The target, an ArsR family transcriptional regulator from Nitrososphaerota, has this sequence: MSGREYSRKLVRPGSEIYSRIIEVLEKLGGKAMESNLLEELKKRGFDVSLPELRNMLMKLEIRDKVRVLSLDEERRVVELLVRLRSPEKA

And here is the nanobody we start from: EVQLLESGGGEVQPGGSLRLSCAASGFTISNYWMSWYRQAPGKQREWVSIITDIGIANYAESVKGRFTISRDNAKNTLYLQMSSLRAEDTAVYYCARVDFSGATPGGRAAHYWGQGTLVTVKP

Backbone model:
Amino acid sequence: MSGREYSRKLVRPGSEIYSRIIEVLEKLGGKAMESNLLEELKKRGFDVSLPELRNMLMKLEIRDKVRVLSLDEERRVVELLVRLRSPEKA
Amino acid sequence: EVQLLESGGGEVQPGGSLRLSCAASGFTISNYWMSWYRQAPGKQREWVSIITDIGIANYAESVKGRFTISRDNAKNTLYLQMSSLRAEDTAVYYCARVDFSGATPGGRAAHYWGQGTLVTVKP
């Protein structure tokens, strides 16, 4: 990628990140370890820290889009409560 | 009836290896998130590893790189391959099925537990 950084897009609160979180959760089967969700977002070019992800998940939870549950004192899982529209072949 | 039966525990020298098994009955293991926990004498039970219903594994930092969770869906059995064992790994190890349907929002996911298998790493 001559003269261009591949993953230089900044993550902005209230932007496309929320739909991406929901999309990734659906791809992961509707439930995911918080750590896996974070890793998958980073792989897709979103430079998100764990505190930032937790803040975004809290906002999604307030809007009843996800549920955040604890496995232990440190580990969380995220469950998708809404379904994205089923993919249609175009 | 849901049953989880752990086996494979025993005594091992530091640096040694053990493979734990958890035979499941009454449900199909691949439909659930499955986990290993452990409890050392006088300590609280702590999470060790989890494998999701789609096969994604995660580990506690203390065991990452040394333990591997896996499953054999045809045998309905969960495994924990432990290597480079240390004295701090001495504990009763528990297999658990994670139930999301029994949890309240913002609460803790419910678990269905086995009886445990003892792993002792000699000093």

At the site, the target's strands present M33, L69, L71 and V77, a hydrophobic surface bordered by K31 and the accessible backbone of S70. Nearby target helices add L28, S35 and N36. We number each chain sequentially, without an antibody scheme, and every mutation is in the binder. Whenever I describe a structure or an effect on binding, it is a computed prediction, not a measurement.

We begin in CDR3 with A103P, R108K and A109V. A103 rests on target L69, R108 hydrogen-bonds to the backbone of target L71 and lies against D72, and A109 pairs backbone to backbone with target S70. The variant comes out ahead in the prediction and becomes the running best. V109 keeps the backbone bond and adds contact with target L69 and L71, while P103 and K108 largely let go. The valine's hydrophobic packing may outweigh those losses, though we cannot separate the mutations.

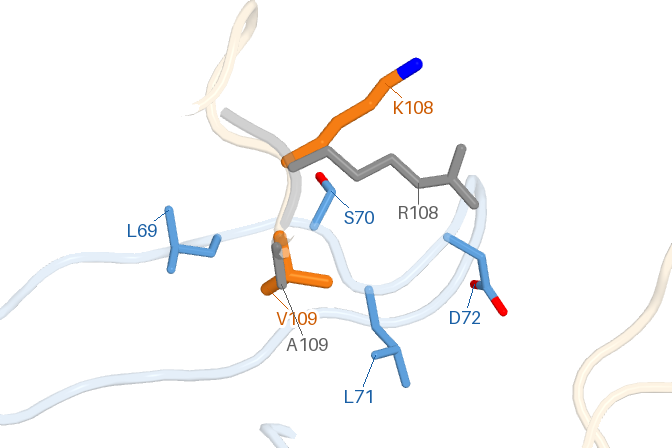
A109V and R108K near target L69, S70, L71 and D72, with old side chains in gray, new ones in orange and target residues in blue. Only one of the repeated predictions is pictured each time, with dashes for its possible hydrogen bonds; the text follows the consensus of the predictions, so the two can differ.

Now take F100M with V109T. In CDR3, F100 lies across target K31, L69 and V77, and V109 covers target L69 and L71. Computed binding goes down. Methionine keeps the ring's partners, but threonine loses target L71 while adding a hydrogen bond to the S70 backbone. Perhaps a hydroxyl is a poor exchange for a methyl group beside leucines.

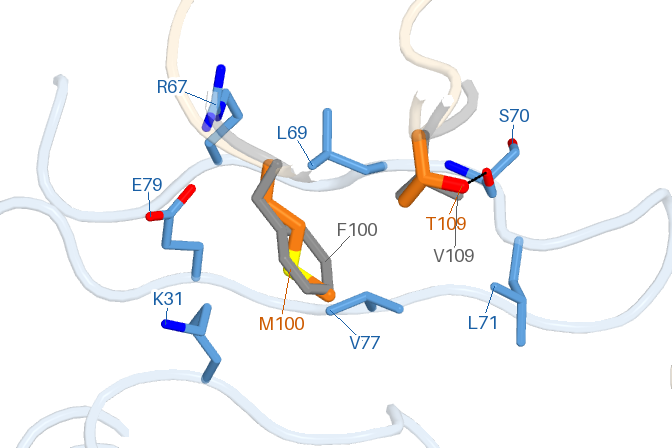
F100M and V109T with target K31, L69, S70, L71 and V77.

The next step pairs I56Q with F100W. I56, in CDR2, only grazes target L28, while F100 sits on target K31, L69 and V77. This design is expected to be a weaker binder than the running best. Q56 stays marginal, and W100 keeps the old contacts and reaches target E79 too. The contacts alone don't explain the decline.

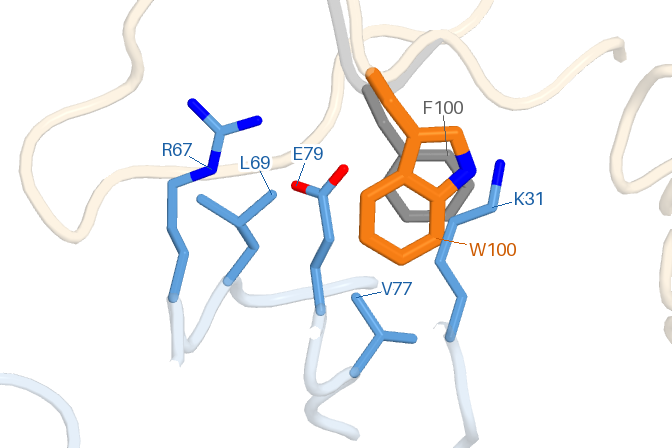
F100W among target K31, R67, L69, V77 and E79.

What about W33M with G107F? The binder's W33, in CDR1, spreads over target K31, A32, M33 and V77, and G107, in CDR3, makes a backbone hydrogen bond with target S70. The pair is predicted to destabilize the complex severely. The new methionine misses target M33, F107 finds no lasting contact, and binder V98 leaves target L71. Losing the broad tryptophan ring is a plausible cause, although the glycine may matter too.

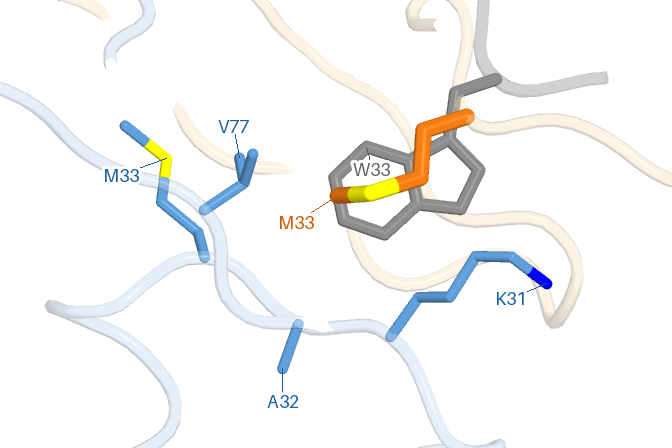
Binder mutation W33M beside target K31, A32, M33 and V77.

Back in CDR3, we try P103A, T104V and V109A. P103 has no regular partner, T104 brushes target L69, and V109 touches both target L69 and L71. The variant comes out behind in the prediction. A103 regains target L69 and bonds to R67, and V104 remains peripheral, but A109 falls short of target L71. Threonine lost that same contact, which suggests that reaching this leucine is useful.

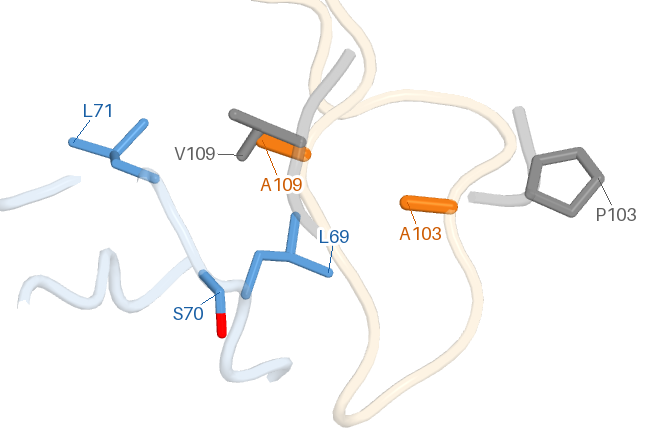
V109A and P103A alongside target L69, S70 and L71.

Next come W33I and N58T. W33 covers the patch around target M33, and N58, in CDR2, hydrogen-bonds to target S35 and N36. Computed binding drops sharply. The model cannot place this binder reliably, so we have no new contacts to read. Shorter, branched side chains may fail to supply either the ring's surface or the amide's reach.

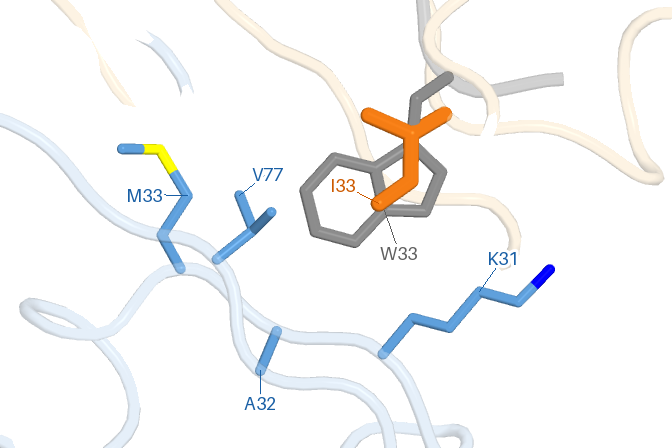
Binder mutation W33I with target K31, A32, M33 and V77.

Consider I54F with K108V. I54, in CDR2, leans on target L28 and G29, while K108 hardly meets target S70. These mutations are predicted to stabilize the complex, and we carry both forward. F54 keeps the same partners, V108 settles against target S70, and framework Y37 gains a hydrogen bond to target D72. A flat ring may suit the exposed surface at a glycine, and valine favors the extended backbone used in strand pairing. Either could contribute.

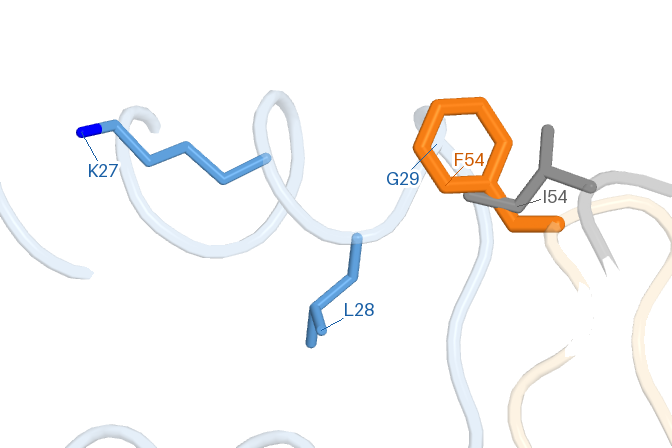
I54F next to target K27, L28 and G29.

On that design we make W33S, A57L and T104Q. W33 still spans target K31, A32, M33 and V77, whereas A57, in CDR2, just skims target N36, as T104 does L69. The prediction puts this variant far behind, with no dependable binding arrangement. I suspect the serine most, since it removes a large contact surface, but the step doesn't isolate it.

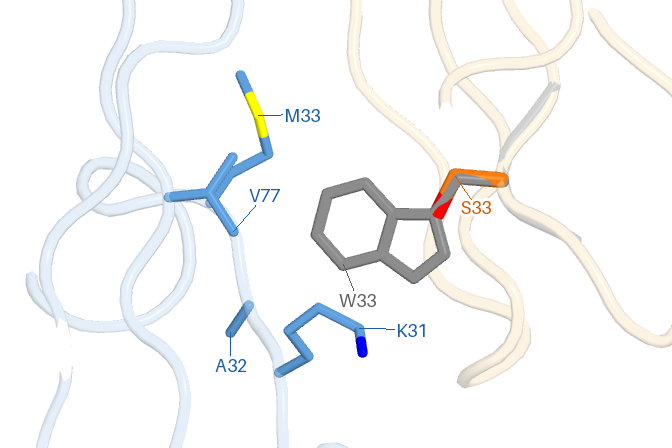
Binder mutation W33S, with the variant laid onto the earlier design's pose, near target K31, A32, M33 and V77.

Now we combine T104V and G107R. T104 sits at the fringe of target L69, and G107 has its backbone bond to target S70. Computed binding is essentially unchanged, so the running best stays. Neither new residue does much at the interface, and binder I50 and V98 lose target L71, but binder G106 takes over the bond to S70. The loop seems able to compensate by shifting its pairing.

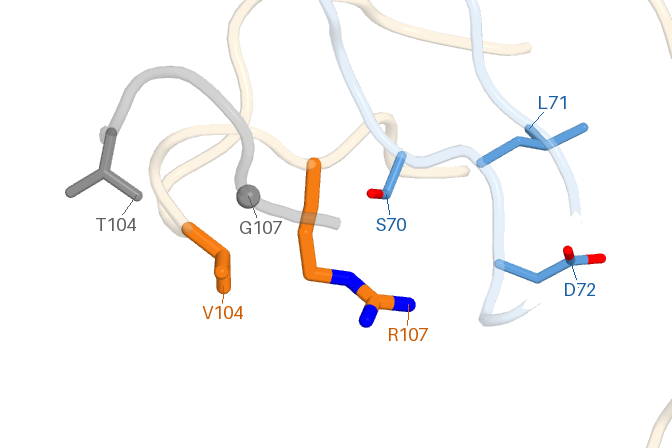
G107R and T104V with target S70, L71 and D72.

Another step brings T28W and H111K. T28, in CDR1, has no consistent target contact, and H111, in CDR3, rests against target L71. We get what is expected to be a much weaker binder. Neither replacement engages the target, and elsewhere V98 loses target L71, V109 loses target L69, and Y37 loses target D72. The histidine may support this whole corner in a way a flexible, charged lysine cannot.

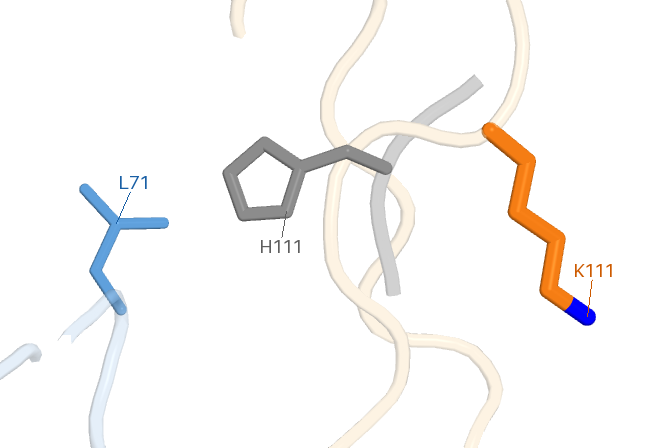
H111K beside target L71.

Let's turn to I56Q with V109F. In the running best, I56 lies against target L28, and V109 bridges target L69 and L71. Computed binding falls steeply. Q56 moves to target N36, while F109 keeps its backbone bond but trades target L71 for V77. Binder F100 loses target L69 and V77, so the new ring probably crowds its neighbor out.

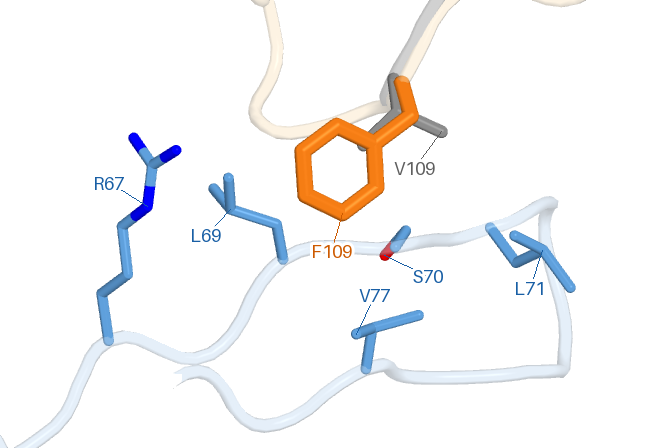
V109F among target R67, L69, S70, L71 and V77.

Then we have N31Q, N58S and V108H. N31, in CDR1, holds no steady contact, N58 bonds to target S35 and N36, and V108 sits on target S70. The combination is predicted to destabilize the complex greatly. The binder adopts a different pose, with S58 now at target L71 and D72, H108 scarcely engaged and Q31 still free. Losing the asparagine's hydrogen bonds may remove an anchor that orients the binder.

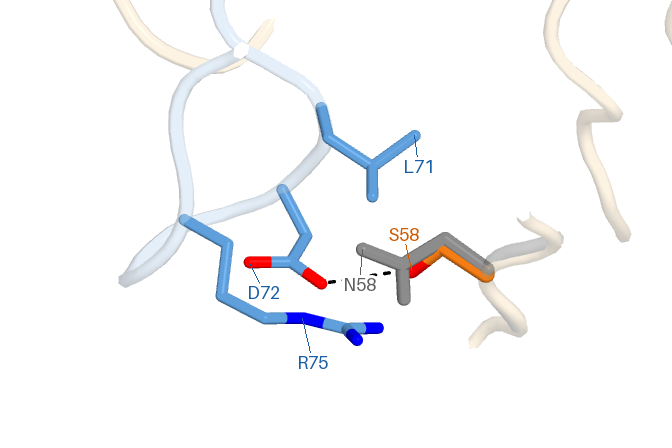
N58S near target L71, D72 and R75, with the old binder laid onto the new pose.

Suppose we use N58Y and V108S instead, again replacing the partners of target S35, N36 and S70. This one comes out behind in the prediction. Y58 contacts target M33 and still bonds to N36, but no longer to S35. S108 makes only glancing contact, and binder I50 leaves target M33. A new salt bridge from binder D53 to target K31 apparently cannot make up the difference.

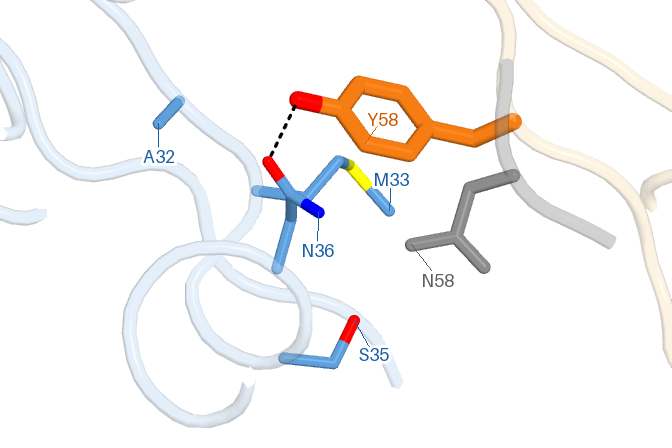
N58Y with target A32, M33, S35 and N36.

Here are W33F, F54V and V108K together. W33 covers target K31, A32, M33 and V77, F54 covers target L28 and G29, and V108 meets target S70. Computed binding goes down. F33 retains only target K31 and V77, V54 only target G29, and K108 is loosely placed. Reduced packing at each position is the likely reason. The decline is milder than with the other W33 replacements, perhaps because an aromatic ring remains.

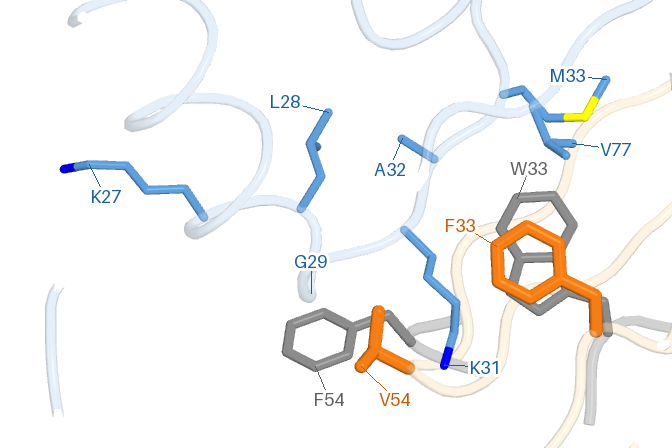
Binder mutations W33F and F54V near target L28, G29, K31, A32, M33 and V77.

Now look at A57P with T104H. A57 lightly touches target N36, and T104 does the same at target L69. The result is expected to be a stronger binder, and it becomes the running best. H104 rests properly against target L69, which binder F100 gives up, while P57 stays at the edge. The histidine ring may cover the leucine better, and proline may stiffen CDR2, but we can't divide the credit.

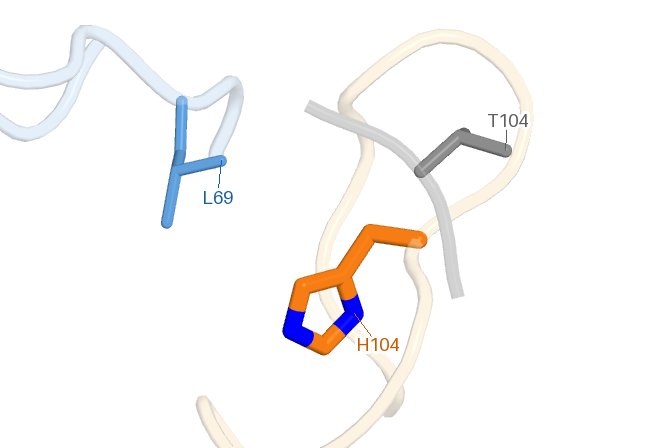
T104H beside target L69, with the old binder laid onto the new pose.

From there we try V109P and H111L. Both old residues touch target L71, and V109 also contacts target L69 and pairs with the S70 backbone. The variant lands far behind in the prediction. P109 keeps only target L71, and L111 makes no stable contact. Proline has no backbone NH to donate, which probably explains the lost pairing, and hydrophobicity alone seems insufficient at position 111.

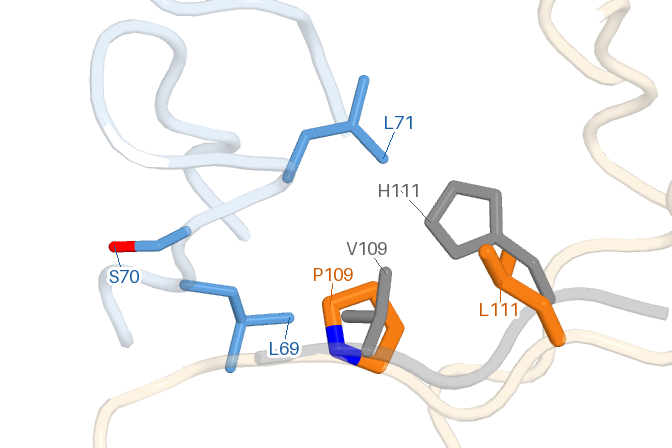
V109P and H111L with target L69, S70 and L71.

So the best design overall carries I54F, A57P, A103P, T104H, R108V and A109V, and is predicted to bind far better than the start, with a confidently modelled interface. Here is its sequence: EVQLLESGGGEVQPGGSLRLSCAASGFTISNYWMSWYRQAPGKQREWVSIITDFGIPNYAESVKGRFTISRDNAKNTLYLQMSSLRAEDTAVYYCARVDFSGPHPGGVVAHYWGQGTLVTVKP

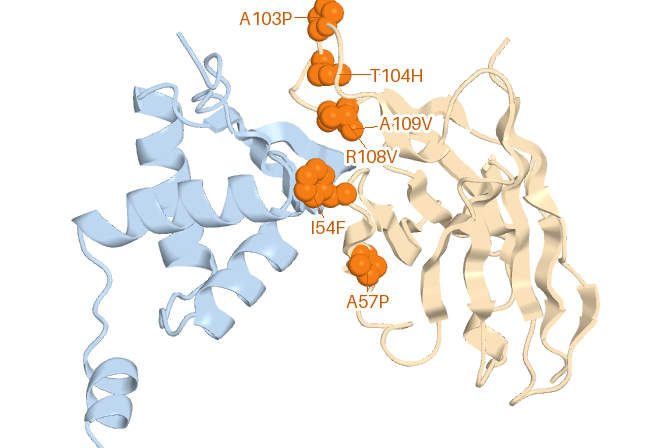
The whole final complex, with the target in pale blue, the binder in pale orange and side chains that differ from the start as orange spheres.

What does this target want from a binder? The predictions favor broad hydrophobic coverage held in place by well-positioned hydrogen bonds. They favor tryptophan at binder position 33, over target K31, A32, M33 and V77, and asparagine at 58, reaching target S35 and N36. Phenylalanine suits position 54, by target L28 and G29, and position 100, by target K31 and V77. Binder W47, I50 and V98 also contact target L71, though no step varies them.

Along the target's L69 to L71 strand, the predictions favor backbone pairing with S70, compact valines at binder positions 108 and 109, and histidines at 104 and 111 against the leucines. They disfavor shrinking W33, replacing N58 or H111, and making 109 smaller, polar, bulky or proline. Because every step changes several residues together, take these as preferences inferred from combinations.